# A nanobody against holo-[acyl-carrier-protein] synthase

The starting design is a 113-residue nanobody that sits against a patch of helices and loops on its target, holo-[acyl-carrier-protein] synthase.

Target sequence: MKNVTSIEHPSVGIDIIEIDRIARTLARFGERFLHRVYTEDEIDYCRGKPSRLAARFAAKEAVSKALGVGIVWREGVYWRDVEVTRDRRGKPGVRLYGGALERAQQEGLLNWSLSLSHSREYAVAMVVAT

Starting nanobody: QVQLQESGGGLVQPGGSLRLSCAASGTIVSDHNMGWYRQAPGKERELVASILRLGFKIYAESVEGRFTISRDNVKNTLYLQMNSLKPEDTAMYYCRDNTRQSWGQGTQVTVSS

Backbone model:
């Protein structure tokens, strides 16, 4: 049983990425890369805006860091296993599937908070899991 | 041999419009990821817009809502419609077949009052 007064620490992850790098990668490799990395809901929300795509890429990386793994198929965690969601008010959140969900359950990381931001050149994402 | 020839550049006032064309031979624009890039003097070449093989479109944030990329499969031609032009859009504009990594020669766009 986890106790709020225990010495338990939340798990955190952060990632920053150049927006232009995401745009150039998509321009080079096309829809196969787009659909490999992003869920259909994410693609629909982003509407081709590189800043939004980059922020979600950074969020997936931040989640992998908080889980203590890389997003690699050998570890059973794939890009689409981490989905950036929005609630009714537009607040971003995280939904996990597949190997990412299994790893989160094994680590007792059941509650996820996400914050996203970007400038003209960079997107950043931070997650906290408890 | 891929050949890409841009046209439609020129001098225009701020707020004006231009349509760039990129006539292609040795490749089929609808089969590839295609793009428009630009380079201002002393700057690195940057992506302006891309249309992916299956039709998904990507725009640089600086041109979002003002520029539209499109293609005409009958004419095998890529287009860039540029509206609400600003002096900051002044650059040499290049067409690229991103799949083949082939460049056109460029067409100059100058936005000046």
């Amino acid at each position: 049983m986890k106790n709020v007064t225990s010495i338990e620490h939340p798990s955190v992850g952060i990632d920053i990425i150049e927006i232009d790098r995401i745009a150039r990668t998509l321009a080079r490799f096309g829809e196969r890369f787009l659909h490999r990395v992003y869920t259909e809901d994410e693609i629909d929300y982003c509407r081709g805006k590189p800043s939004r795509l980059a922020a979600r890429f950074a969020a997936k990386e931040a989640v992998s860091k908080a889980l203590g793994v890389g997003i690699v198929w050998r570890e059973g965690v794939y890009w689409r296993d981490v989905e950036v969601t929005r609630d009714r008010r537009g607040k971003p959140g995280v939904r996990l599937y597949g190997g990412a969900l299994e790893r989160a359950q094994q680590e007792g990381l059941l509650n996820w908070s996400l914050s996203l931001s970007h400038s003209r050149e960079y997107a950043v994402a931070m997650v906290v899991a408890t | 041999q891929v050949q890409l020839q841009e046209s439609g550049g020129g001098l225009v006032q701020p707020g004006g419009s231009l349509r760039l064309s990129c006539a292609a031979s040795g490749t089929i624009v609808s089969d590839h990821n295609m793009g428009w890039y630009r380079q201002a003097p002393g700057k690195e070449r940057e992506l302006v817009a891309s249309i992916l093989r299956l039709g998904f479109k990507i725009y640089a944030e600086s041109v979002e809502g003002r520029f539209t990329i499109s293609r005409d499969n009958v004419k095998n031609t890529l287009y860039l419609q540029m509206n609400s032009l600003k002096p900051e859009d002044t650059a040499m504009y290049y067409c690229r077949d991103n799949t083949r990594q082939s460049w056109g020669q460029g067409t100059q766009v100058t936005v000046s009052s």

Numbering runs sequentially along each chain, not by an antibody scheme. The binder's CDR2 loop supplies most contacts, reaching target Leu26, Ala27, Glu31 and their neighbors. CDR1 and CDR3 meet target Arg28, while the framework touches target Ala23 and Lys49.

All structures and binding changes here are computed predictions, not observations. Each design is made from the best so far, the incumbent, and its substitutions carry forward only if it takes that place.

## CDR2 and the surface around target Ala27

The first design changes serine 50, which rests against target Ala27, to asparagine. The model says this greatly weakens the interface. No reliable pose emerges, perhaps because the larger amide lacks room against the helix.

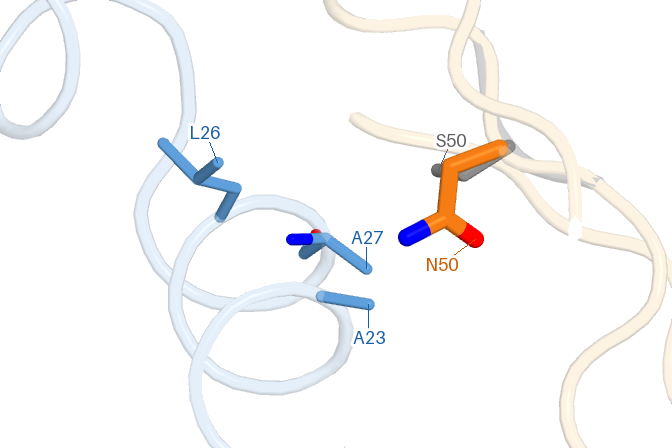
Serine 50 to asparagine, overlaid on the earlier pose near target Ala27, with the old side chain gray, the new one orange and target residues blue. Each close-up shows one of several predicted models, with close polar atoms joined by dashes; the discussion ignores those that don't recur across predictions.

Next comes phenylalanine 56 to leucine. The phenylalanine contacts target Glu31, Leu34, Ile43 and Gly48, with a backbone hydrogen bond to Glu31. In this variant, predicted binding is stronger than in the incumbent, and Leu56 is kept. It retains only target Gly48, but binder Leu47 gains target Arg24 and Ala27, and binder Ile58 trades target Pro50 for Ala23. The smaller side chain may let the nanobody settle against the helix.

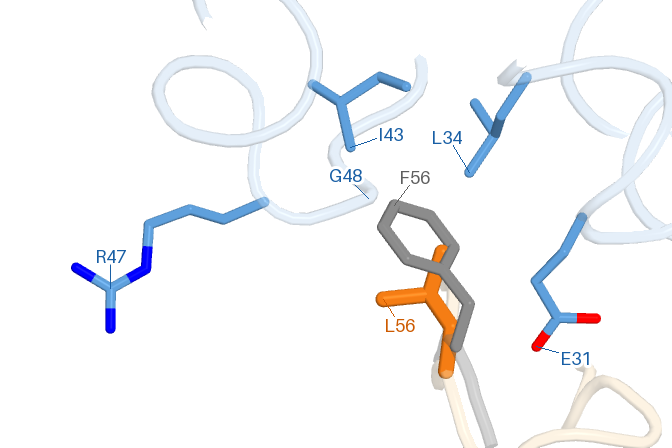
Phenylalanine 56 to leucine, with target Glu31, Leu34, Ile43 and Gly48.

Leucine 52, lying against target Leu26, Ala27, Gly30 and Glu31, changes to isoleucine. This form is predicted to perform worse than the incumbent. Ile52 keeps only target Gly30 and Glu31, and binder Ile58 also slips off Ala27. Branching nearer the backbone may cost packing that new framework contacts do not repay.

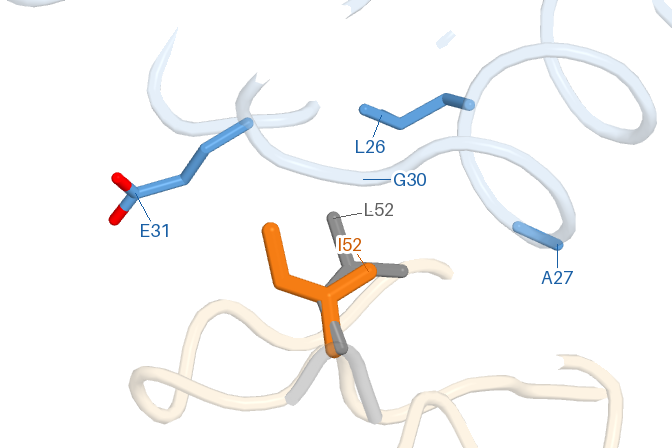
Leucine 52 to isoleucine, with target Leu26, Ala27, Gly30 and Glu31.

## CDR3 and the CDR2 contact surface

Three substitutions come together: lysine 57 to isoleucine, asparagine 98 to glutamate and threonine 99 to aspartate. Lys57 grazes target Gly48, Asn98 hydrogen-bonds to the backbone of target Ala27, and Thr99 has no lasting contact. The predicted outcome for binding is a steep decline, with no dependable pose. Losing the Asn98 amide, a hydrogen-bond donor, is one possible cause.

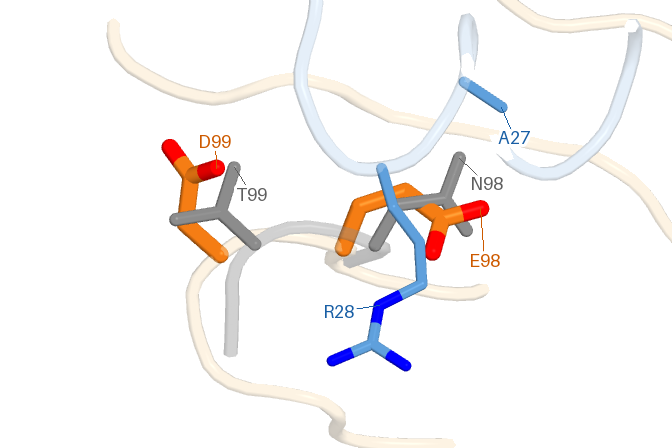
Asparagine 98 to glutamate and threonine 99 to aspartate, with target Ala27 and Arg28.

The next design changes isoleucine 58 to valine and glutamine 101 to tyrosine. Ile58 touches target Ala23, Leu26, Ala27 and Gly48, while Gln101 hydrogen-bonds to target Arg28. The binder is expected to show a large loss in affinity, and cannot be placed confidently. Reduced packing or a lost hydrogen bond could be responsible.

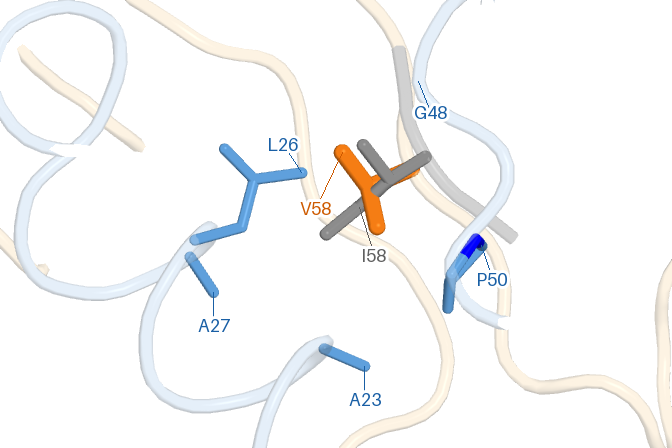
Isoleucine 58 to valine, with target Ala23, Leu26, Ala27 and Gly48.

Serine 50 to alanine accompanies leucine 52 to tyrosine and threonine 99 to serine. Ser50 and Leu52 share target Ala27, while Thr99 has no steady partner. In simulations, this variant is predicted to bind far less favorably than the incumbent. Its pose is uncertain, but tyrosine may be too bulky here.

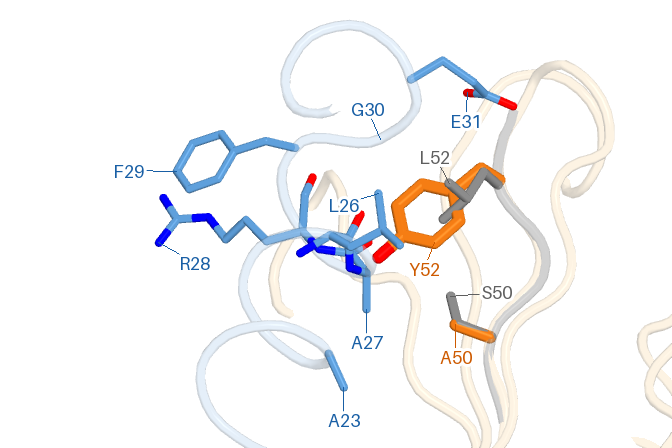
Leucine 52 to tyrosine and serine 50 to alanine, overlaid on the earlier pose near target Ala27 and Gly30.

Leucine 56, beside target Gly48, changes to lysine, and isoleucine 58, against the target helix, to valine. The model says the pair weakens the interface severely, leaving no convincing pose. Adding charge while trimming a hydrophobic side chain plausibly disrupts the packing.

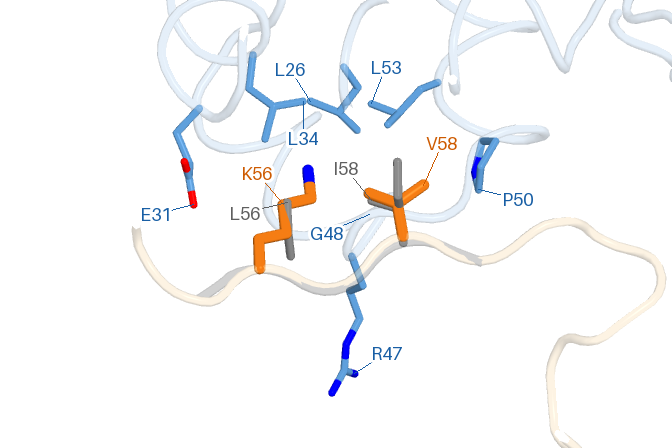
Leucine 56 to lysine and isoleucine 58 to valine, overlaid on the earlier pose near target Leu26 and Gly48.

## Around target Glu31 and Arg28

Leucine 52 to threonine is paired with leucine 54 to valine. Both leucines touch target Glu31, and Leu54 makes a backbone hydrogen bond with it. Computed binding is weaker than in the incumbent. Thr52 hydrogen-bonds to that glutamate but loses target Leu26, Ala27 and Gly30, and Val54 loses the backbone bond. The new bond apparently cannot offset these losses.

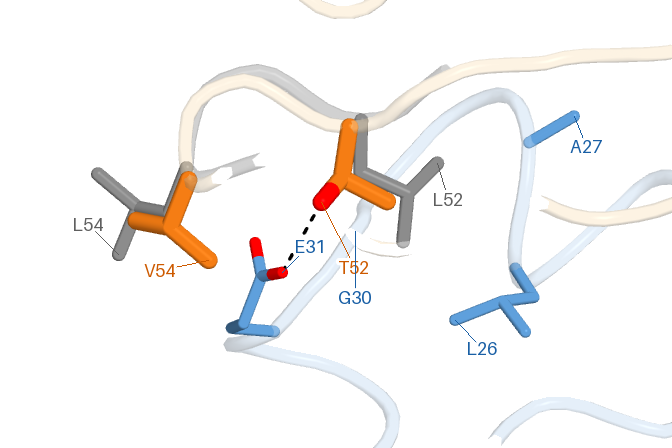
Leucine 52 to threonine and leucine 54 to valine, with target Gly30 and Glu31.

The binder's aspartate 31, which has no stable contact, changes to glutamate, as does glutamine 101, the partner of target Arg28. This form is predicted to perform better, and becomes the incumbent. Glu101 forms a salt bridge with target Arg28, and binder Glu64 gains one with target Lys49. Binder Glu31 remains unengaged, so charge pairing at 101 is the likelier cause, though neither substitution is tested alone.

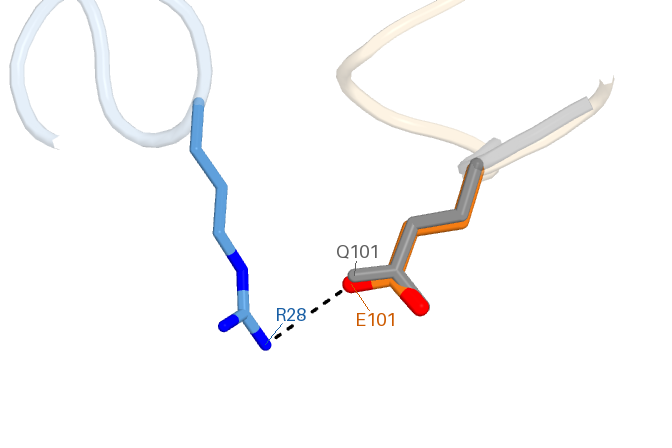
Glutamine 101 to glutamate, with target Arg28.

Next come leucine 52 to isoleucine, leucine 54 to serine and arginine 100 to threonine. Both leucines lie against target Glu31, while Arg100 has no persistent contact. The computed outcome for binding is an improvement, and all three carry forward. Ser54 hydrogen-bonds to target Glu31, Ile52 loses target Leu26, and binder Asn98 gains target Arg28. Since Ile52 alone was unfavorable earlier, the benefit may come from the serine hydroxyl or from removing a positive charge.

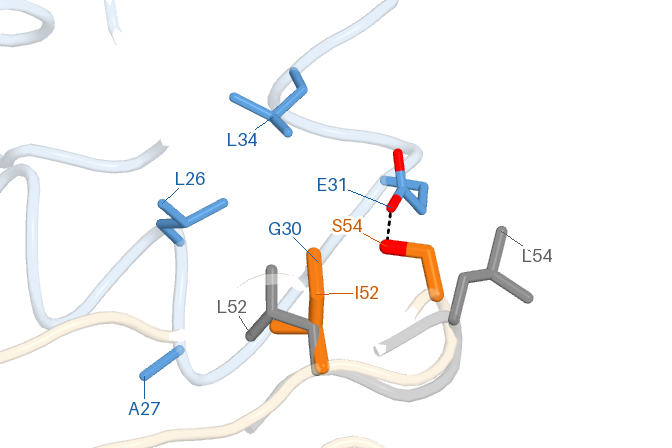
Leucine 52 to isoleucine and leucine 54 to serine, with target Leu26, Gly30 and Glu31.

## CDR2 from target Pro50 to Glu31

Isoleucine 58 to glutamate joins tyrosine 59 to arginine and arginine 96 to tyrosine. Ile58 now contacts target Ala23, Leu26 and Pro50, Tyr59 brushes that proline, and Arg96 sits near the like-charged target Arg28. The binder is expected to lose much of its affinity, and no trustworthy pose results. A carboxylate on a nonpolar patch is a likely culprit.

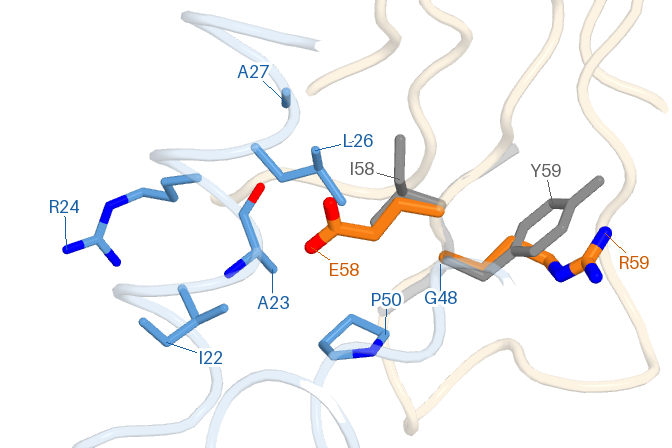
Isoleucine 58 to glutamate and tyrosine 59 to arginine, overlaid on the earlier pose near target Ala23, Leu26 and Pro50.

Serine 54, bonded to target Glu31, changes to glycine, and tyrosine 59, skimming target Pro50, to threonine. In simulations, this variant is predicted to bind less favorably than the incumbent. Thr59 keeps its faint contact, while Gly54 hardly reaches the glutamate, which suggests the missing hydroxyl matters.

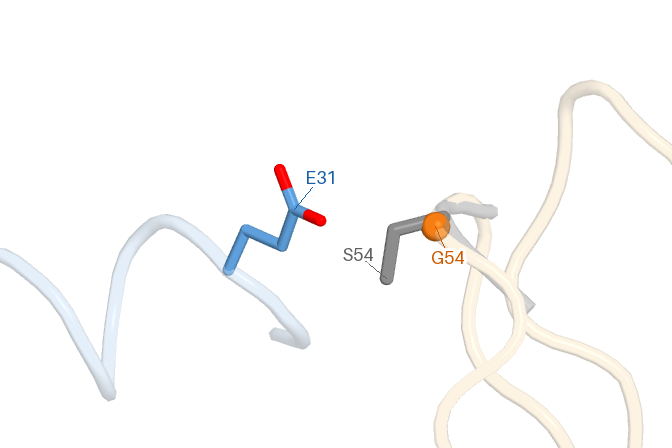
Serine 54 to glycine, with target Glu31.

Leucine 56, against target Gly48, changes to glutamine, and arginine 96, near target Arg28, to aspartate. The model says the interface weakens greatly, although the charge reversal looks attractive on paper. Without a reliable pose, contacts cannot explain why.

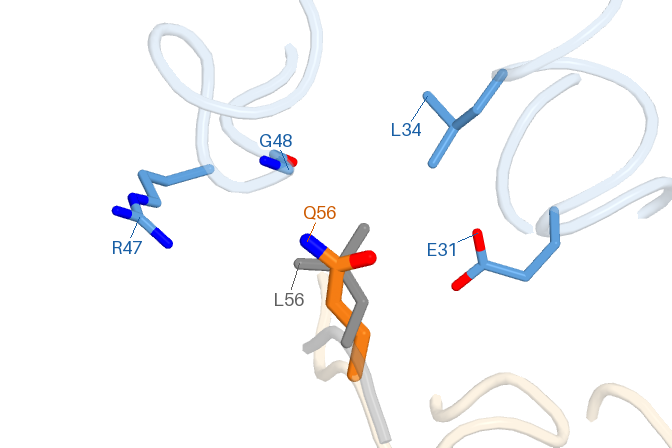
Leucine 56 to glutamine, with target Leu34 and Gly48.

Serine 54, the hydrogen-bond partner of target Glu31, changes alone to aspartate. Predicted binding is far weaker than in the incumbent. Asp54 puts a negative charge beside the glutamate, which loses contact with binder Ile52 and pairs with binder Arg53. Repulsion probably outweighs the new salt bridge.

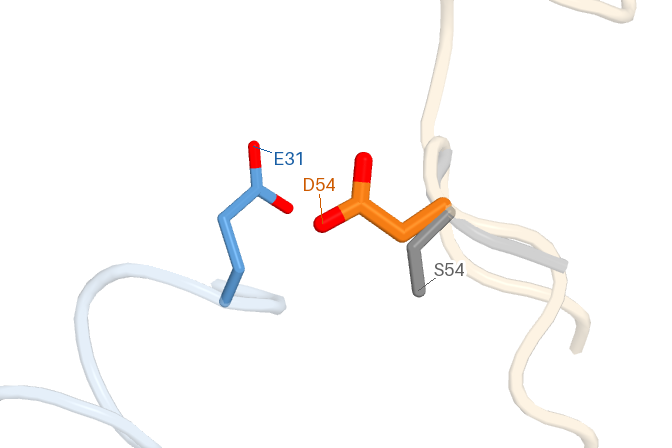
Serine 54 to aspartate, with target Glu31.

## The target backbone from Ala27 to Gly30

Asparagine 33 to serine comes with isoleucine 52 to alanine and lysine 57 to arginine. Asn33 hydrogen-bonds to the backbone of target Arg28, Ile52 covers target Gly30 and Glu31, and Lys57 lightly touches target Gly48. This form is predicted to perform far worse than the incumbent, with no settled pose. The shorter side chains at 33 and 52 may fail to reach their partners.

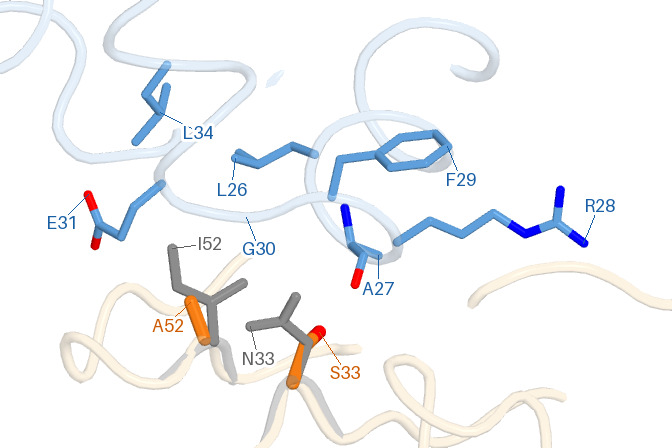
Isoleucine 52 to alanine and asparagine 33 to serine, overlaid on the earlier pose near target Arg28 and Gly30.

Another design combines isoleucine 52 to phenylalanine, leucine 56 to glutamine and asparagine 98 to aspartate. The old residues meet target Gly30 and Glu31, Gly48, and Ala27 and Arg28, respectively. The modelled outcome for binding is a sharp decline, and the pose is unresolved. Crowding at 52, polarity at 56 or a lost donor at 98 could each contribute.

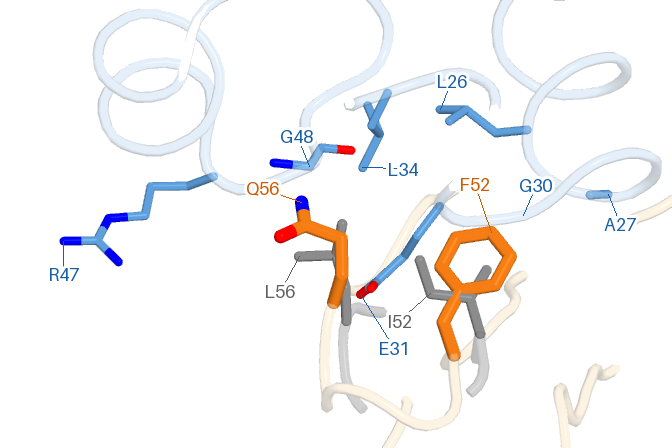
Isoleucine 52 to phenylalanine and leucine 56 to glutamine, with target Gly30, Glu31 and Gly48.

## The whole interface

The best design carries Glu31, Ile52, Ser54, Leu56, Thr100 and Glu101. It is predicted to bind far better than the start, with a confidently modelled interface.

Final nanobody: QVQLQESGGGLVQPGGSLRLSCAASGTIVSEHNMGWYRQAPGKERELVASIIRSGLKIYAESVEGRFTISRDNVKNTLYLQMNSLKPEDTAMYYCRDNTTESWGQGTQVTVSS

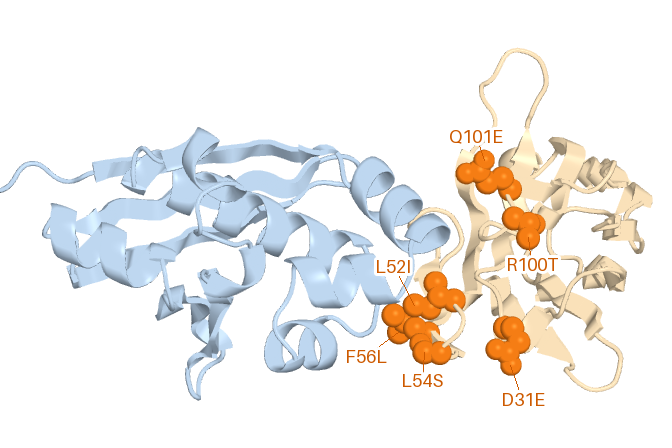
The final complex, with the target pale blue, the binder pale orange and side chains that differ from the start as orange spheres.

The predictions favor medium-sized aliphatic side chains at binder positions 47, 52, 56 and 58, covering the target from Ala23 to Glu31 and around Gly48 and Pro50. They favor a small serine at 50 and a hydroxyl at 54, facing target Glu31. The best design also keeps Asn33 and Asn98 bonded to the target backbone, and Glu64 paired with target Lys49. Glutamate at 101 may help, although its salt bridge is not among the final model's contacts.

The clearest things to avoid are asparagine at 50 and aspartate at 54, each tested alone. Aromatic rings at 52, polar residues at 56, a shorter or charged residue at 58 and acids at 98 also look unfavorable, though that evidence comes only from combined substitutions.